A protein surface that mixes oily side chains, charged groups and exposed backbone poses a problem of chemical exchange. A binder must displace water from it, fit the nonpolar parts closely, and replace the hydrogen bonds that any buried polar atom gives up. Here the surface belongs to an archaeal sulfurtransferase complex subunit, TusB, and the binder is a nanobody of 121 residues. All structures and binding effects described here are computed, and none has been measured.

The target sequence: MSTLFVIGRPLETETVLATMEGLVAKGEEVHVIFVQGGVVNAADEKLMRRMSFASSLSCLDADAEVIDGVKRVDYLGWVRLIEECEKMVSWT

The starting nanobody: QVQLVESGGGLVQAGGSLRLSCAASGYTSSIYAMGWFRQAPGKEREGVAAMFFGIDLILYADSVKGRFTISRDKGKNTVYLQMDSLKPEDTATYYCAAVLVTRSGRISVQWGQGTQVTVSS

Predicted complex (target, then binder):
Amino acid sequence: MSTLFVIGRPLETETVLATMEGLVAKGEEVHVIFVQGGVVNAADEKLMRRMSFASSLSCLDADAEVIDGVKRVDYLGWVRLIEECEKMVSWT
Amino acid sequence: QVQLVESGGGLVQAGGSLRLSCAASGYTSSIYAMGWFRQAPGKEREGVAAMFFGIDLILYADSVKGRFTISRDKGKNTVYLQMDSLKPEDTATYYCAAVLVTRSGRISVQWGQGTQVTVSS
Repeated sequence: MSTLFVIGRPLETETVLATMEGLVAKGEEVHVIFVQGGVVNAADEKLMRRMSFASSLSCLDADAEVIDGVKRVDYLGWVRLIEECEKMVSWT
Repeated sequence: QVQLVESGGGLVQAGGSLRLSCAASGYTSSIYAMGWFRQAPGKEREGVAAMFFGIDLILYADSVKGRFTISRDKGKNTVYLQMDSLKPEDTATYYCAAVLVTRSGRISVQWGQGTQVTVSS
């Protein structure tokens, strides 16, 4: 089972991270894409290391500054992620 | 099931304009986003513009920013792509796509049949 998390805000609480980790602990894949105001997360070195459990980390902004390991994607890249995943959860 | 019908393509001179429409019918309450892709012969399909209904987000490919505008008819499940200042490089088959999300979070993508846009120099 694979879940795509769409993150549209700064991640300032442990609740979403704990949910993601819980899915990974069950052997599920977690994919994350940062959008809009959430793109700031992709430049946060401590946070990106904290999220290394994710199967992929992507940022929907071609001009964003991102930490190594985060892939900048366009709209096509987002649709491909959606097609690869079984579920989607939004935190916006 | 959602069905998508594109229209509005055609042949136009460089610098001209076209307006594409994509009408959604069927079980439209599950639509999370609608948008446009394009594919020229021998090239990969690329994203052009999208409107995400659930999170108030509009996206454009860099190559069309400032020239193309996506919009929605609020009383109908129809999205439009206004294409201005067209270039020969915009020549492609344009596909409408809808991202569907169920209450349980299950996702799928529905594609239209495509409409041809040809821009002559």

Nanobody residues are numbered sequentially along the chain, without an antibody numbering scheme. Every mutant is made from the current lead and compared with it. At first that is the starting design, which the model cannot place on the target with confidence.

What happens with G35L/I107L? The predicted stability of the complex is about unchanged. The mutations add a side chain in CDR1 and move the branch point of one in CDR3, but the nanobody still has no dependable placement, so there are no contacts to interpret. Neither is kept.

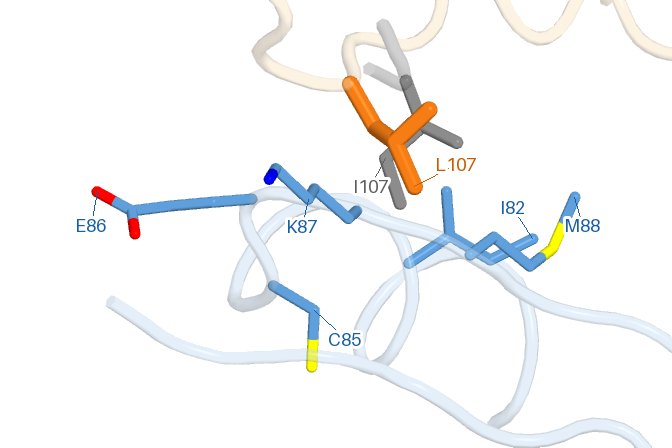
The nanobody's I107L is shown near target I82, C85, E86, K87 and M88, with the old side chain gray, the new one orange and target residues blue. These views use one predicted model apiece and draw its polar contacts as dashes; only those that persist from model to model count as bonds in the text.

How does D56P/I107S fare? It is predicted to leave stability much as it was. The modelled mutant does make backbone hydrogen bonds, from P56 in CDR2 to target Q36 and from S107 to the backbone of target E86. These bring no clear advantage, and the starting design remains the current lead.

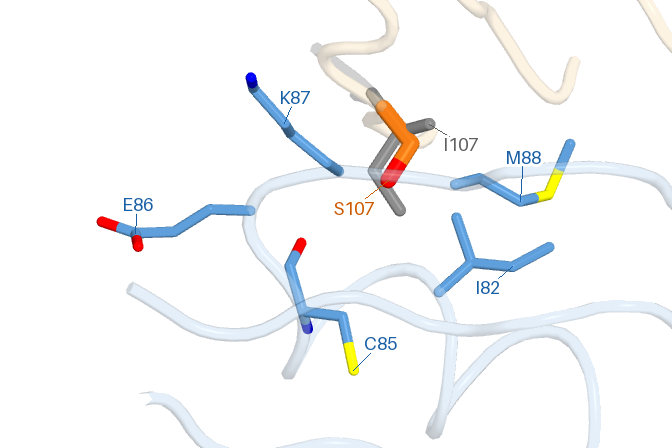
I107S is shown with target I82, C85, E86, K87 and M88.

What does Y32L/L57D do? This pair is predicted to destabilize the complex and is dropped. It removes an aromatic ring from CDR1 and puts a charge in place of a CDR2 leucine. Either could cost nonpolar contact, but with no reliable structure before or after, the cause stays open.

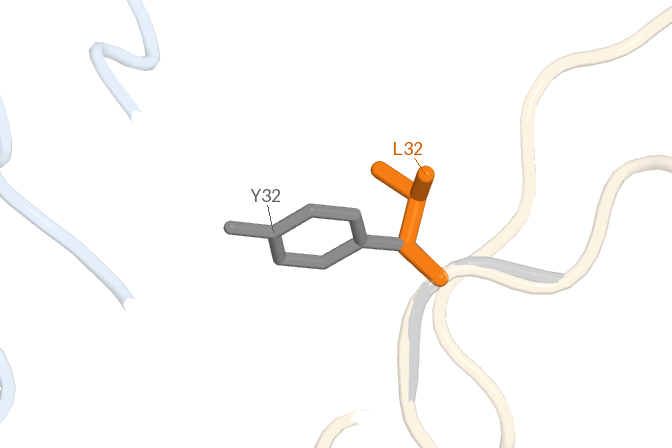
Y32L is shown with the old nanobody laid onto the new pose and no target residue near enough to draw.

And F52M/G105D? The prediction is essentially no change. In the mutant, M52 of CDR2 rests against target W78, while D105 of CDR3 lies along target K87 and pairs backbone to backbone with target M88. Plausible as these contacts look, they do not lift it above the current lead.

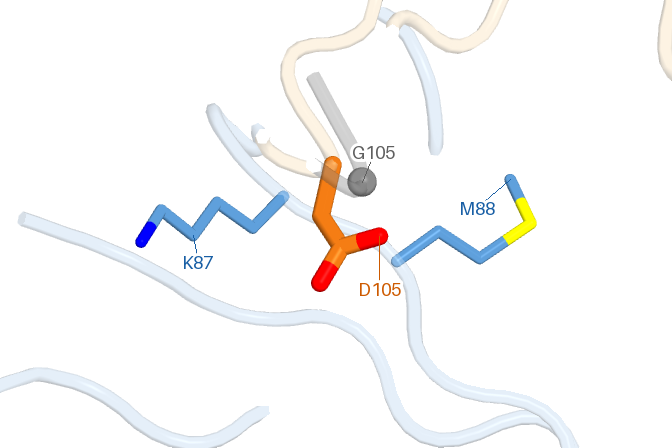
G105D is shown beside target K87 and M88.

What comes of G35P/L57F? The mutant is predicted to destabilize the complex. Proline restricts a backbone that glycine leaves free, and phenylalanine needs more room than leucine. The placement remains uncertain, so neither explanation can be checked, and both mutations are set aside.

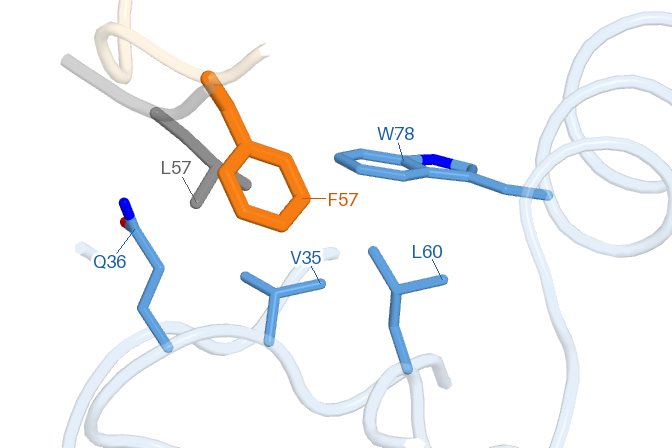
L57F is shown with target V35, Q36, L60 and W78.

What does I107V do on its own? It is predicted to stabilize the complex greatly, and the nanobody now takes up a defined position. The V107 side chain nestles against target I82, K87 and M88, where a helix lies beside a strand, and its backbone hydrogen-bonds to that of target E86. Valine is isoleucine less one carbon. A reasonable inference is that this shallow recess suits a compact nonpolar group, which lets the backbones come close. This mutant becomes the current lead.

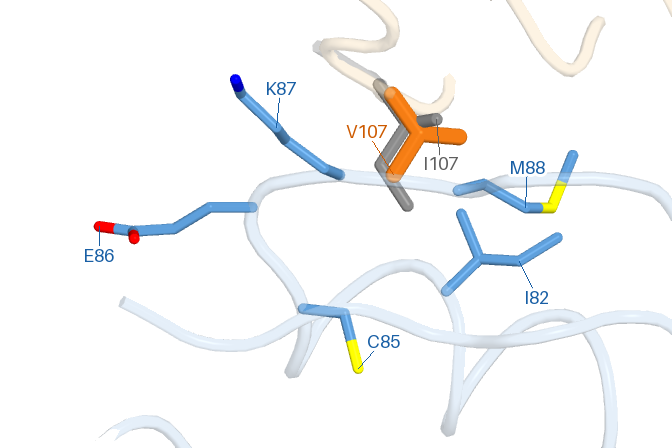
I107V is shown among target I82, C85, E86, K87 and M88.

How does the complex respond to I55V/V107E? Strong destabilization is predicted. In the current lead, I55 of CDR2 touches target Q36, W78 and T92 and makes a backbone hydrogen bond to Q36, while V107 occupies its recess. The mutant can no longer be placed reliably. A carboxylate would be costly to bury against target I82 and M88, though the shorter residue at 55 may share the blame. Both are discarded.

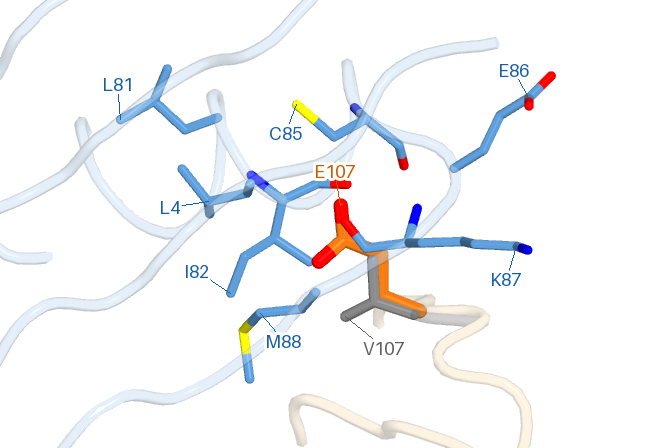
V107E is shown with target L4, L81, I82, C85, E86, K87 and M88.

What about I55L/G105L? Together they are predicted to stabilize the complex. L55 keeps the backbone hydrogen bond to target Q36 and the contacts with target W78 and T92, although it no longer packs against Q36. L105 keeps the backbone pairing that glycine made with target M88. The contacts do not explain the gain. Leucine might steady CDR3 by being less flexible than glycine, but neither mutation is tested alone. Both join I107V in the current lead.

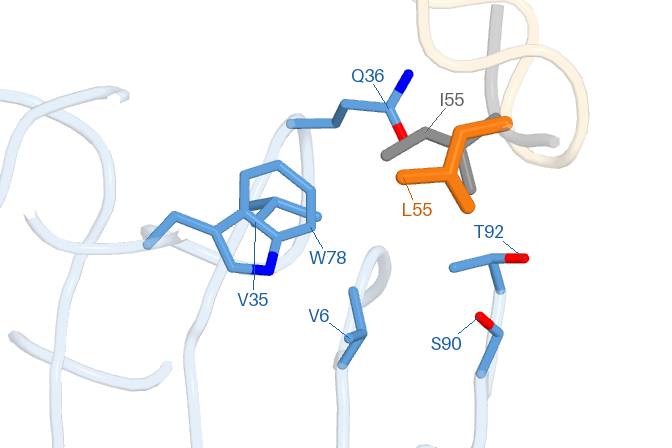
I55L is shown with target V6, V35, Q36, W78, S90 and T92.

What is the effect of V99M? It is predicted to destabilize the complex. In CDR3, V99 meets only target I82, whereas methionine reaches target Y75 and V79 as well. Touching more of the helix evidently need not help: the long, flexible chain may crowd its neighbors or pay a price for being held still. Valine stays.

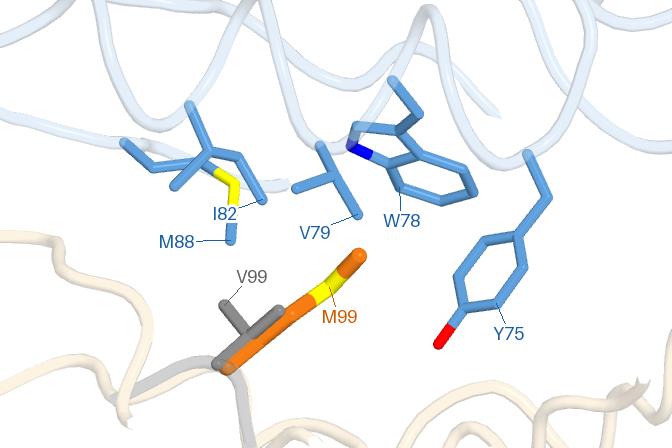
V99M is shown with target Y75, W78, V79, I82 and M88.

Does S104G change anything? Yes, the model predicts a less stable complex. Serine and glycine at this CDR3 position both merely graze target K87, yet over in CDR2, L59 loses its contact with target L60. A looser loop may let the whole nanobody shift, although the local contacts offer no explanation. Serine is retained.

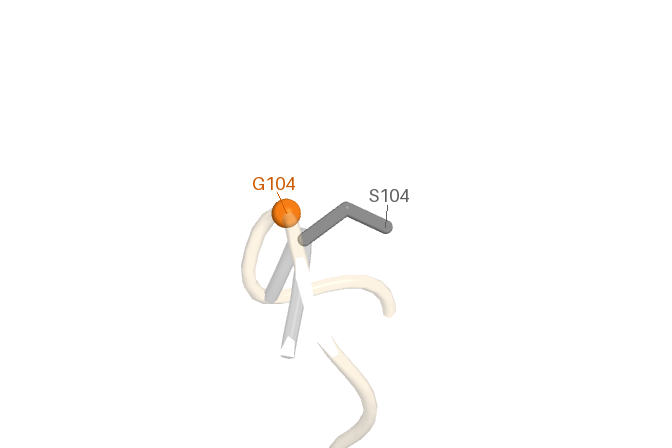
S104G is shown with no target residue close enough to draw.

Where does V107L lead? To a large predicted destabilization. Leucine preserves the contacts with target I82, K87 and M88 and the hydrogen bond to target E86, and it also reaches target C85. However, the nanobody's nearby V109 comes away from target I82. The larger side chain probably props CDR3 off the helix, which fits the earlier advantage of valine over isoleucine. The current lead keeps V107.

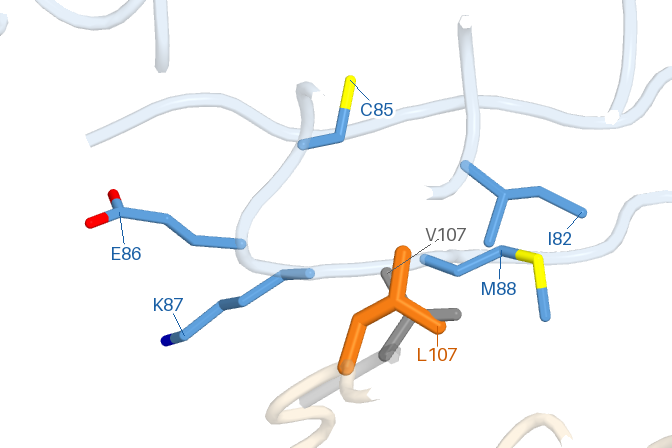
V107L is shown against target I82, C85, E86, K87 and M88.

How is L59Y/V109K received? The pair is predicted to destabilize the complex severely. Beforehand, L59 leans on target L60, and V109 sits against target V79, I82 and E83; afterward, no trustworthy arrangement remains. Lysine might seem a good partner for that glutamate, but it would also bring a charge to a largely oily patch. The bulkier tyrosine could be responsible too, and neither is carried forward.

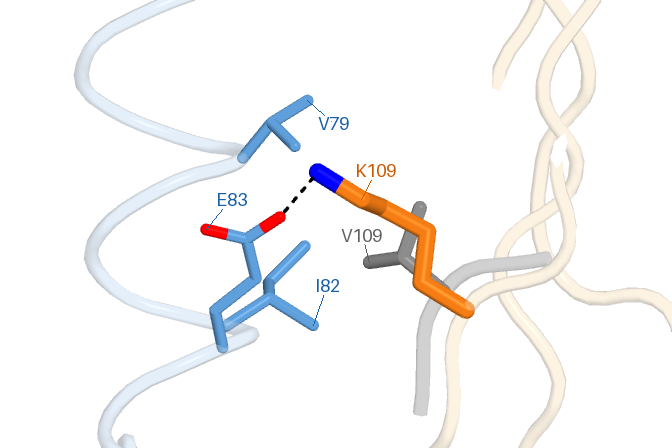
V109K is shown next to target V79, I82 and E83.

What follows from G35R? The complex is predicted to be far less stable. G35 only brushes target Y75, and with arginine there the model loses any firm placement. Such light contact need not mean spare room: the lack of a side chain may be what lets the tyrosine approach. The earlier leucine and proline mutants brought no gain either, though both had a second mutation and no defined placement to lose. Glycine remains.

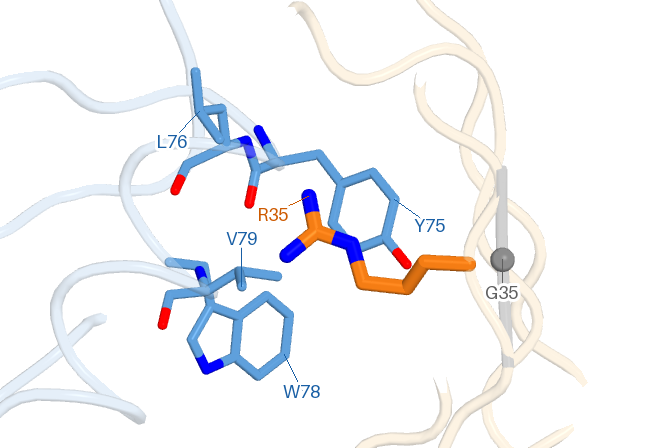
G35R is shown laid onto the earlier design's pose, with target Y75, L76, W78 and V79.

What does V107P bring? It is predicted to destabilize the complex sharply. Proline still contacts target I82, K87 and M88 and presses against target E86, but the backbone hydrogen bond to E86 is gone, and the nanobody's V109 again loses target I82. Proline has no amide hydrogen to donate, which suggests that this position needs an ordinary backbone as well as a small nonpolar side chain. The mutation is rejected.

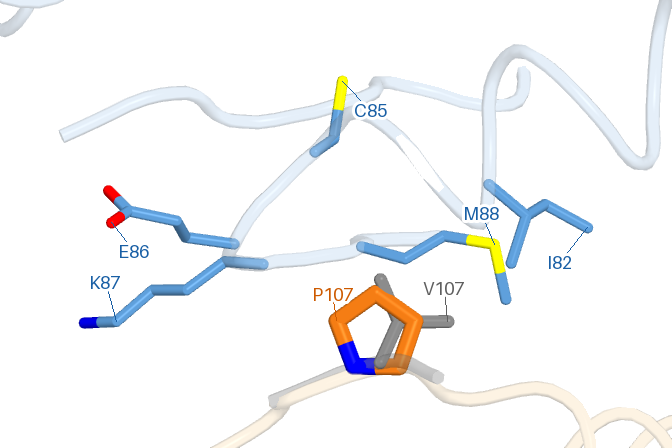
V107P is shown with target I82, C85, E86, K87 and M88.

How does L105I/S108G compare? A much less stable complex is predicted. I105 holds the backbone bond to target M88 and adds contact with target K87, position 108 only skims target I82 either way, and the nanobody's Y32 gains contact with target W78. None of this accounts for the loss. Altered branching or a more flexible CDR3 might, but the two cannot be separated, and the current lead stands.

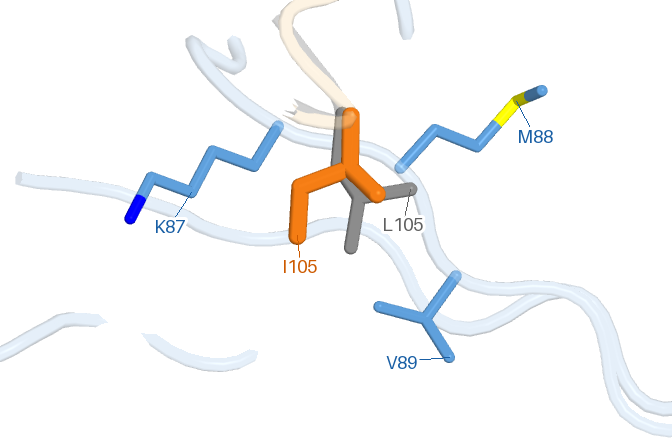
L105I is shown alongside target K87, M88 and V89.

What results from A33G/D56G? These mutations are predicted to stabilize the complex by a wide margin. Position 33 in CDR1 has no persistent target contact before or after, and position 56 in CDR2 stays at the fringe of target Q36. The new contacts arise at their neighbors: the nanobody's Y32 and L57 settle against target W78, and its L59 reaches target Y75. The glycines may let the loops mold around these rings, though the share of each is unknown. Both are kept.

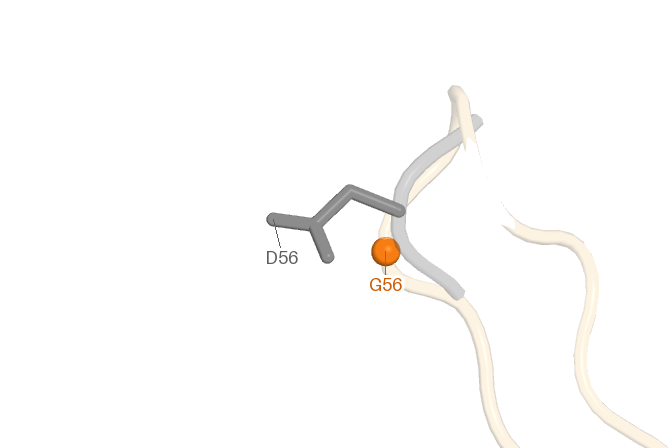
D56G is shown with no target residue within drawing distance.

That mutant is the best design overall, carrying A33G/I55L/D56G/G105L/I107V. It is predicted to form a far more stable complex than the starting design, with a confidently modelled interface.

Its sequence: QVQLVESGGGLVQAGGSLRLSCAASGYTSSIYGMGWFRQAPGKEREGVAAMFFGLGLILYADSVKGRFTISRDKGKNTVYLQMDSLKPEDTATYYCAAVLVTRSLRVSVQWGQGTQVTVSS

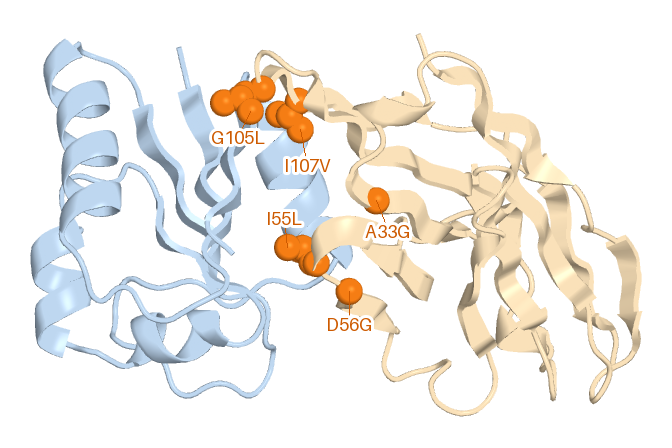
The whole final complex is shown with the target pale blue, the nanobody pale orange and the side chains that differ from the start as orange spheres.

What, then, does this target want from a binder? The predictions favor nonpolar cover for its helix, combined with backbone hydrogen bonds alongside. In CDR3, nanobody positions 105 and 107 pair with the backbone of target M88 and E86, and compact valines at 99, 107 and 109 gather around target I82. The clearest preference is for valine at 107.

The target's Y75 and W78 are enclosed by nonpolar and aromatic nanobody residues: Y32, A50, F52, L57, L59 and the framework's F37. Framework W111 covers target V79 and hydrogen-bonds to target E83. Further hydrogen bonds link the nanobody's Y32 to target S90, and the backbones of its G35 and L55 to target Y75 and Q36. These features describe the model, and most are not tested singly. Leucines at 55 and 105 and glycines at 33 and 56 are favored as pairs.

The predictions argue against longer side chains at nanobody positions 99 and 107, proline at 107, arginine at 35 and glycine at 104. Charges at 57, 107 and 109 also look unwise, though each comes with a second mutation. Throughout, a close fit appears to matter more than touching additional target residues.